A surface that combines loops with a group of arginines poses a mixed chemical problem. The loops offer backbone polar groups and a few nonpolar side chains, while each arginine carries a positive charge on a long hydrocarbon stem. This was the kind of site presented to a 64-residue minibinder by the target, a DUF6194 domain-containing protein from Actinomycetes.

Target sequence: MTMAEITGFVADLDGVLTVRPGPDDGSPEISWGDTYFFYAPDGAVPTATQPFATLVTKNHPGDELSRLDRPDTFRLNVGAGRDAFAAATGRAPREAVPDDDTTDPGAVDTLIAHPVYGSLGWLAVVDPGPRTERAVRELLRTAHHLARARHERRAHTAPSGVITDR

Starting binder: MTEVEEMVVKLINFNSTYAIMLEVIENNIEKDDSSEDKKFYKEVLKLAKENEDIVKKEIKKAKQ

Predicted complex (target, then binder):
Amino acid sequence: MTMAEITGFVADLDGVLTVRPGPDDGSPEISWGDTYFFYAPDGAVPTATQPFATLVTKNHPGDELSRLDRPDTFRLNVGAGRDAFAAATGRAPREAVPDDDTTDPGAVDTLIAHPVYGSLGWLAVVDPGPRTERAVRELLRTAHHLARARHERRAHTAPSGVITDR
Amino acid sequence: MTEVEEMVVKLINFNSTYAIMLEVIENNIEKDDSSEDKKFYKEVLKLAKENEDIVKKEIKKAKQ
């Protein structure tokens, strides 16, 4: 899957806002060329909500094991929750990685725990291809569903008397 | 460093604002039937709130 195919798939999901930092918006240069997917049905970049998925195109400080400095290389990162993480990796997010784990964080078309944020339940795929395309679509739908559910819970539990009126 | 402190440092590097950091921690408290993870993230939340000004400065610094 290309970044354009992933972006198109995610943009067709309900209430998705796609943000791509660039030189003209005051964002840090390290973020240029990255893509952030939010559930934001009002169309405004959230100030208190994390993206549910991202596309990154280069190494970031402390996140270099995927070797994203290779030509035309990107990594999809997905916050698809604890159950999806366990199904993908065979372990809970904070569970210790087995000593005999030989997973290469830079291997292409391979579903892995996010090299840094796996302990927060994030998964990653460098250059998704035929092996991971089905899993990637399912994970993106799961992450979107969870982000929408979080947004709806916040709307129902707003402190402005919503609970007292019900 | 303790595991709680390590998670706070990880969250500082993961989030673009203190408000988003708190949202992430609170989501981890509310979603899990596991009492171990719930206790852990309650301690993470406590440490993040007790050190709010330091954490805010470190998040800004990590974004550069």

All structures and binding effects were computed, and none was measured. Each trial made one replacement in the parent, meaning the best design up to that point.

## Trial 1: I20A

Ile20, in the binder's second helix, lay against target Thr47, Ala48, Thr49 and Gln50. I20A was predicted to help binding greatly, and the variant became the parent. Ala20 still touched target Ala48 and Thr49, while binder Glu23 gained a hydrogen bond to Thr49 and binder Asn15 settled against Gln50. The smaller side chain probably let the helix sit more comfortably on this target loop.

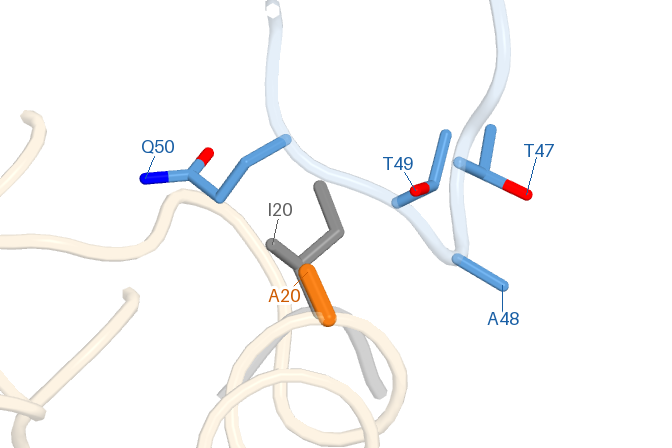
I20A beside target Thr47 to Gln50, with the old side chain gray, the new one orange and target residues blue. In every panel, a dashed line is a polar contact in that particular model; the text goes by what most predictions agree on, which may be fewer bonds.

## Trial 2: D32W

Asp32, in a binder loop, formed a salt bridge with target Arg82. D32W came out as strongly affinity-lowering in the predictions and was dropped. The variant could not be placed reliably on the target, so a poor fit of the bulky indole beside Arg82 was only a possible explanation.

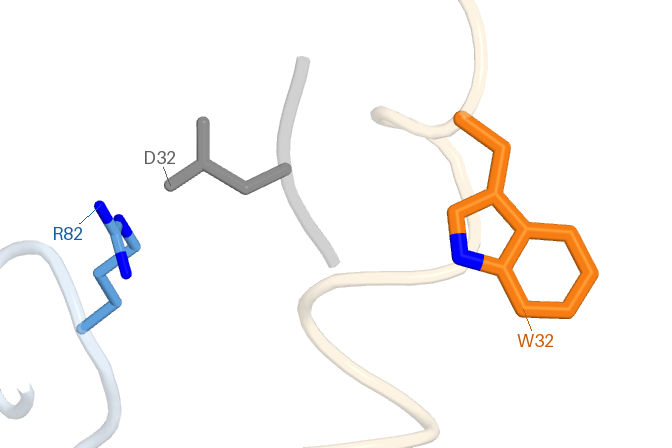
D32W laid onto the parent's pose, near target Arg82.

## Trial 3: K10Y

Lys10, in the binder's first helix, lay along target Tyr117 and hydrogen-bonded to Ser119 and the Val116 backbone. K10Y left the modelled hold on the target far looser, so lysine stayed. Tyr10 only grazed target Tyr117 and Ser119, and binder Asn13 lost its backbone hydrogen bond to Tyr117. A rigid ring apparently could not reach the polar partners available to a flexible chain.

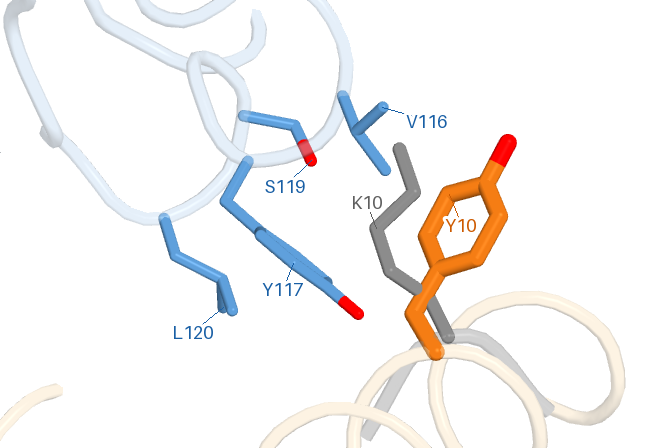
K10Y with target Val116, Tyr117, Ser119 and Leu120.

## Trial 4: Y41F

Tyr41, in the binder's third helix, rested against target Arg94. The Y41F variant was expected to bind about as well as the parent and was not adopted. Phe41 kept that contact and also reached target Leu120, suggesting that the hydroxyl contributed little.

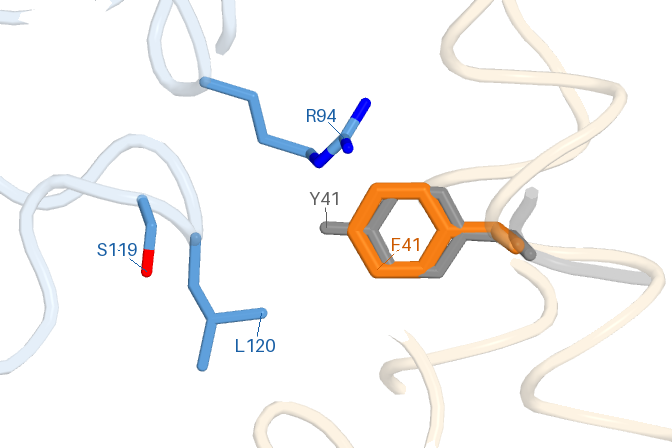
Y41F with target Arg94, Ser119 and Leu120.

## Trial 5: F14A

Phe14, in the binder's first helix, nestled among target Gln50, Tyr117, Leu120 and Trp122, with a backbone hydrogen bond to Gln50. With F14A in place, predicted binding fell, and the parent stood. Ala14 retained only the backbone bond and the Tyr117 contact. A new contact between binder Val24 and target Gln50 apparently could not make up for the surface that the ring had covered.

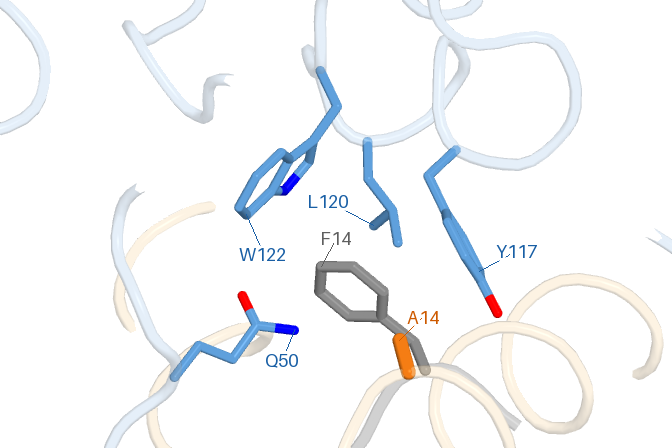
F14A among target Gln50, Tyr117, Leu120 and Trp122.

## Trial 6: A20V

Binder Ala20 touched target Ala48 and Thr49. In the model, A20V seemed to hurt binding, so alanine was kept. Val20 also reached target Gln50, but binder Asn15 no longer rested on that residue, and binder Glu23 lost its hydrogen bond to target Thr49. This reversed the contact gains of I20A, suggesting that branched side chains propped the helix away from the loop.

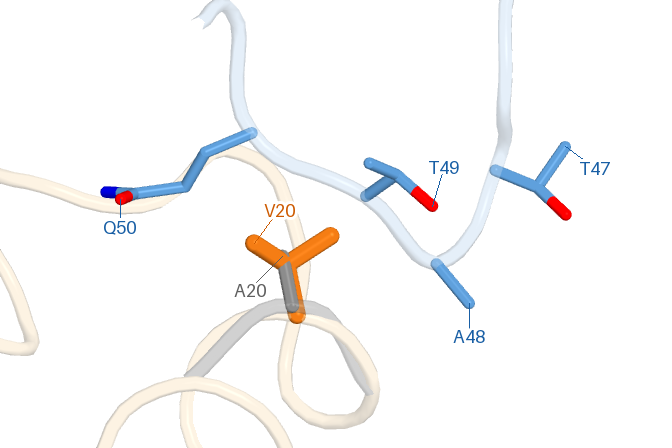
A20V beside target Thr47, Ala48, Thr49 and Gln50.

## Trial 7: K63L

Lys63, near the end of the binder's third helix, made only glancing contact with target Pro28. K63L seemed not to matter for predicted binding and was left out. Leu63 was just as marginal a neighbour of Pro28, and the position was probably too peripheral for its charge to count.

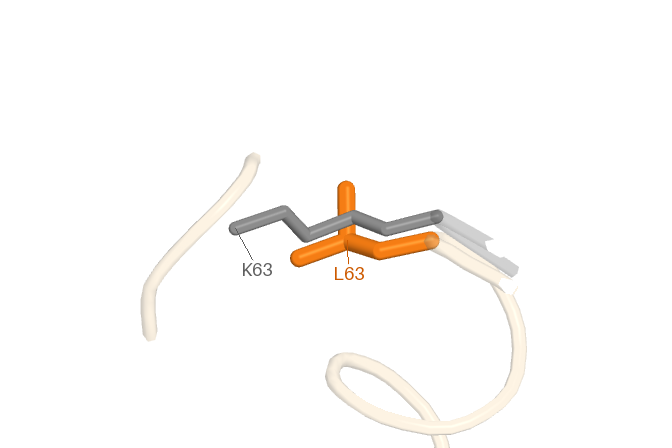
K63L, with no target residue close enough to be drawn.

## Trial 8: A19M

Ala19, in the binder's second helix, sat against target Ala48. A19M was computed to lower affinity sharply and was discarded. No dependable bound arrangement emerged. Methionine may have been too long for a place where the two proteins approached closely.

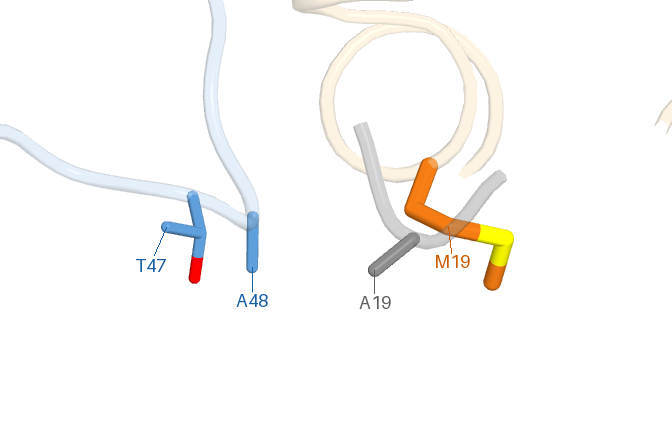
A19M laid onto the parent's pose, beside target Thr47 and Ala48.

## Trial 9: F14V

Binder Phe14 contacted target Gln50, Tyr117, Leu120 and Trp122. F14V left the predicted hold much looser than the parent's and was set aside. Val14 touched only Tyr117 and lacked the backbone bond to Gln50. Binder Met7 and Val24 gained contacts, but binder Asn13 and Glu23 lost their hydrogen bonds to target Tyr117 and Thr49. Branching next to the backbone may have disturbed the helix end, which would explain why valine fared worse than alanine.

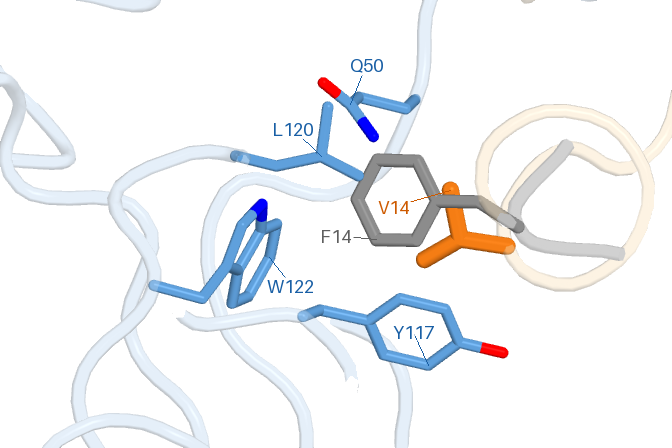
F14V among target Gln50, Tyr117, Leu120 and Trp122.

## Trial 10: F14N

The ring of binder Phe14 linked target Gln50 with the patch of Tyr117, Leu120 and Trp122. The F14N variant was expected to bind less tightly than the parent and was not kept. Asn14 preserved the backbone bond to Gln50 and touched Tyr117 and Leu120, but missed Trp122. Binder Met7 and Val24 again gained contacts, while binder Lys10 and Glu23 lost hydrogen bonds to target Val116 and Thr49. A small polar amide was probably a poor match for these largely nonpolar surroundings.

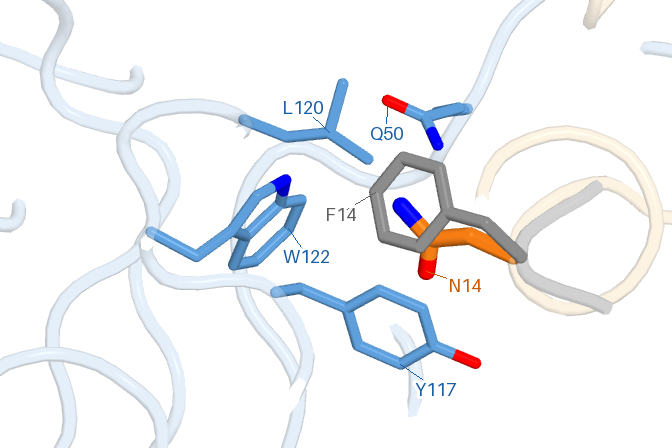
F14N among target Gln50, Tyr117, Leu120 and Trp122.

## Trial 11: A19G

The methyl group of binder Ala19 met target Ala48. With A19G in place, computed binding fell, so alanine stayed. Gly19 hardly reached Ala48, and binder Glu23 lost its hydrogen bond to target Thr49, although binder Lys56 gained a contact with target Asp165. Glycine likely gave up both a snug contact and some helix stability.

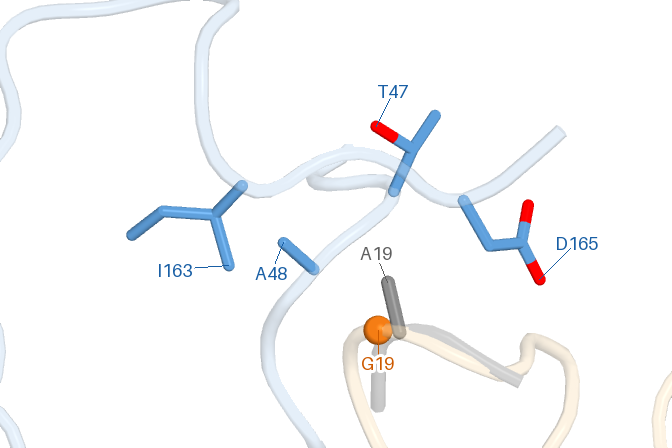
A19G with target Thr47, Ala48, Ile163 and Asp165.

## Trial 12: F40A

Phe40, in the binder's third helix, leaned on target Arg94. F40A appeared to hurt predicted binding badly and was dropped. The complex was too uncertain for contacts to be assigned. Aromatic rings pair well with arginine's flat, charged head and its stem, and alanine presumably offered too little surface for either.

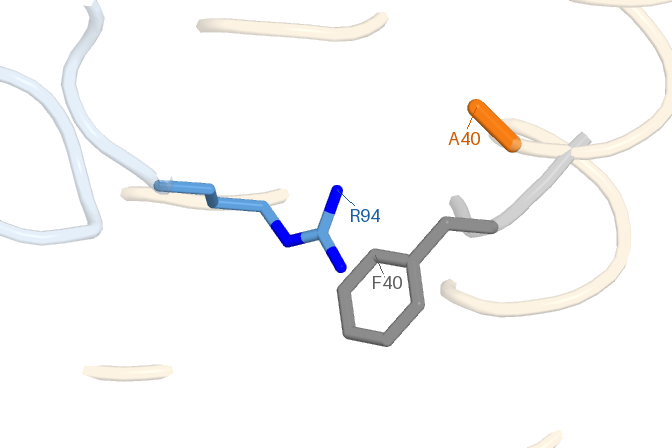
F40A laid onto the parent's pose, near target Arg94.

## Trial 13: D32N

Binder Asp32 paired its charge with target Arg82. D32N was predicted to help binding and joined I20A in the new parent. Asn32 stayed against Arg82 without the salt bridge. Binder Asn27 gained a hydrogen bond to target Arg153, and binder Glu36 a salt bridge to target Arg94. Releasing one ion pair may have let the binder's loop and its neighbours fit the other arginines better.

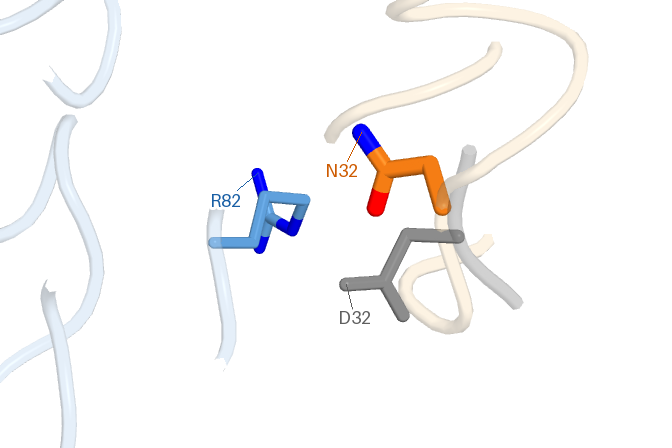
D32N beside target Arg82.

## Trial 14: Y41V

The ring of binder Tyr41 lay against target Arg94. Y41V was modelled as strongly affinity-lowering, and tyrosine was retained. The variant had no trustworthy position on the target. Since phenylalanine had been tolerated here, loss of the large aromatic ring was the likely cause.

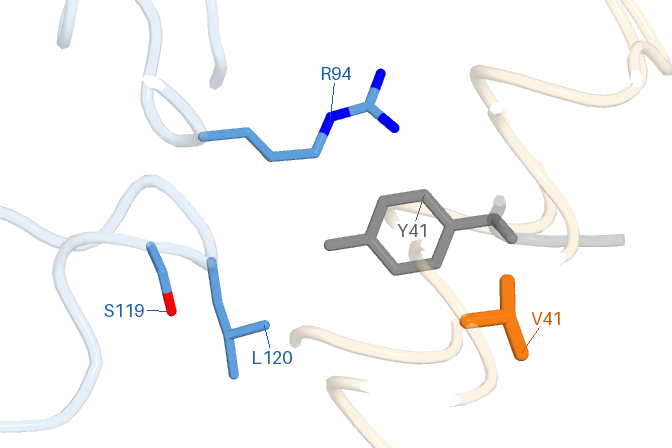
Y41V laid onto the parent's pose, with target Arg94, Ser119 and Leu120.

## Trial 15: K10R

Binder Lys10 ran alongside target Tyr117 and donated hydrogen bonds to Ser119 and the Val116 backbone. K10R left the predicted hold about as it was, and the parent was unchanged. Arg10 kept the Tyr117 and Ser119 interactions but not the bond to Val116. Another long, flexible, positively charged donor seemed to serve equally well.

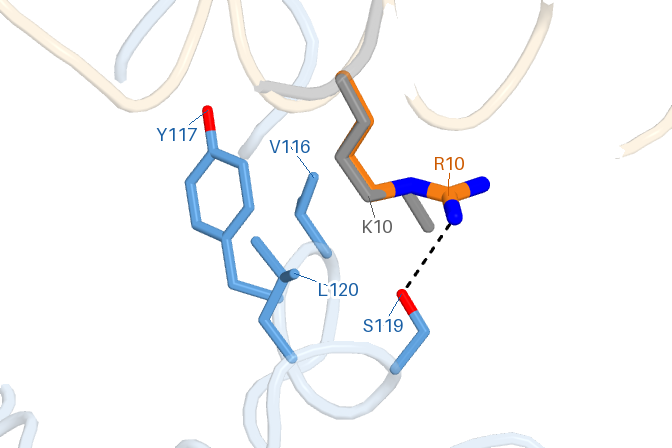
K10R with target Val116, Tyr117, Ser119 and Leu120.

## Trial 16: N32E

Binder Asn32 rested on target Arg82. The N32E variant was expected to bind less tightly than the parent and was discarded. Glu32 restored a salt bridge to Arg82, while the one between binder Glu36 and target Arg94 disappeared. Both acids had now trailed asparagine, suggesting that an ion pair here came at a cost to the surrounding fit.

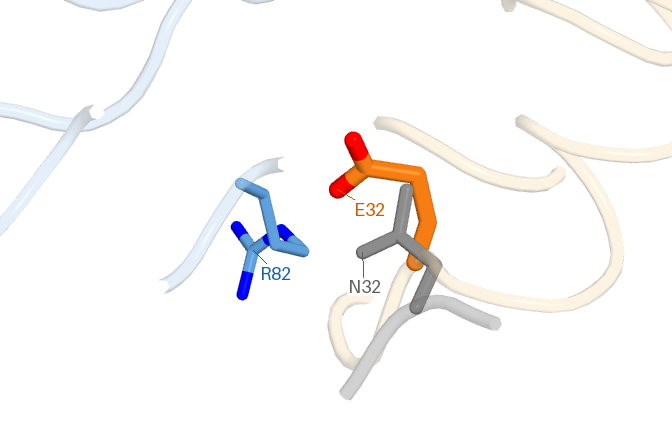
N32E beside target Arg82.

## Trial 17: T17S

Thr17, in the loop between the binder's first two helices, hydrogen-bonded to the backbone of target Thr47. With T17S in place, predicted binding stayed about level, and threonine remained. Ser17 kept the bond, probably because it also had a hydroxyl. Binder Ser16 gained hydrogen bonds to target Gln50 and binder Ala20 reached the same residue, while binder Glu23 lost its packing against target Thr49, all with no clear net effect.

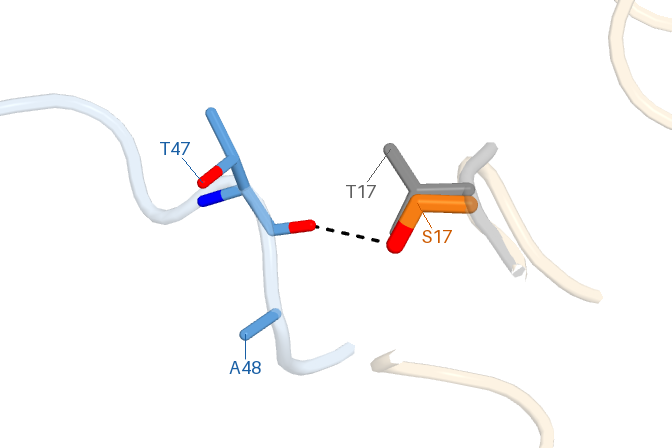
T17S beside target Thr47 and Ala48.

## Trial 18: N15F

Asn15, in the same binder loop, touched target Gln50. In the model, N15F seemed to hurt binding severely, and it was dropped. Phe15 still met Gln50, and binder Tyr41 gained a hydrogen bond to the backbone of target Ser119. However, binder Ala20 lost contact with target Ala48, and binder Glu23 lost its hydrogen bond to target Thr49. The ring may have levered the second helix off the target loop.

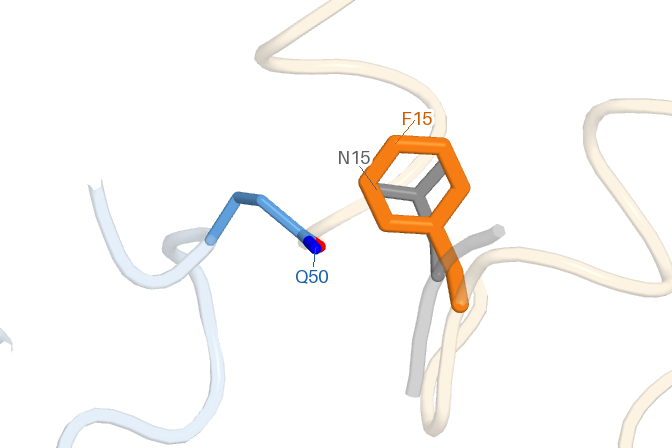
N15F beside target Gln50.

## Trial 19: N15A

Binder Asn15 lay against target Gln50. N15A was predicted to help binding and was carried forward. Ala15 only brushed Gln50, but binder Ser16 now hydrogen-bonded to it through backbone and side chain, and binder Ala20 touched it too. Binder Glu36 lost its salt bridge to target Arg94. Less bulk may have eased the fit around Gln50, though T17S had gained the same contacts without benefit, so they did not fully explain the result.

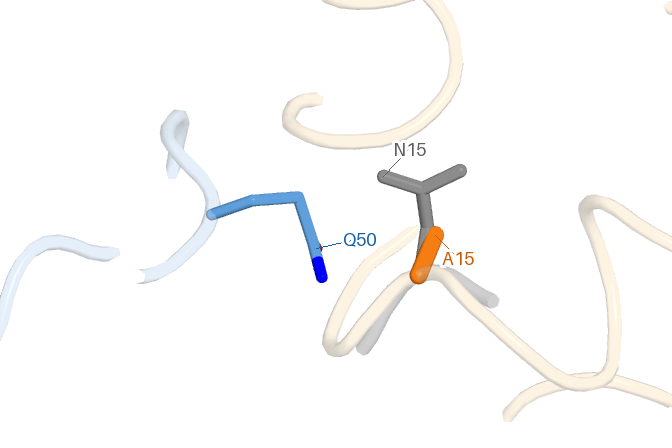
N15A beside target Gln50.

## The resulting design

The best design combined I20A, D32N and N15A, and was predicted to bind far better than the start, with a confidently modelled interface.

Final binder: MTEVEEMVVKLINFASTYAAMLEVIENNIEKNDSSEDKKFYKEVLKLAKENEDIVKKEIKKAKQ

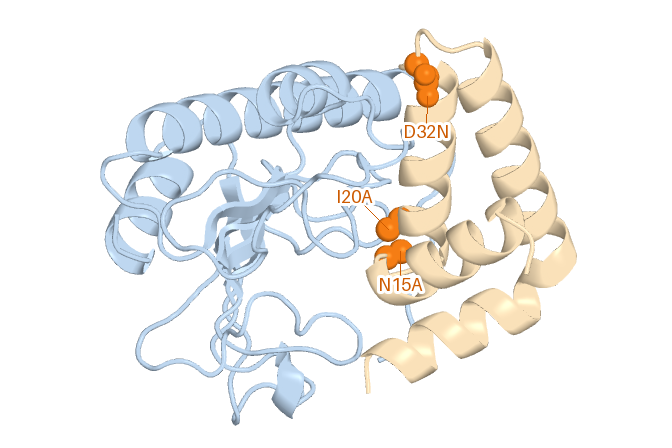
The whole final complex, with the target pale blue, the binder pale orange and side chains that differ from the start as orange spheres.

## What the target wanted from a binder

The predictions favored small side chains facing the target loop from Thr47 to Gln50. Alanine was the best residue tried at binder positions 15, 19 and 20, while either threonine or serine at position 17 supplied a hydroxyl to the target backbone.

Elsewhere they favored larger groups. Binder position 14 did best with phenylalanine against target Gln50, Tyr117, Leu120 and Trp122, and position 10 with lysine or arginine beside target Tyr117 and Ser119. Binder positions 40 and 41 called for aromatic rings against target Arg94, with tyrosine or phenylalanine acceptable at 41. Near target Arg82, neutral asparagine was preferred at binder position 32.

In the binder, the predictions argued against bulk at 15, 19 and 20, glycine at 19, tyrosine at 10, and removal of the rings at 14, 40 and 41. They also disfavored tryptophan at 32, as well as either acid there, even though both acids formed a salt bridge with the target.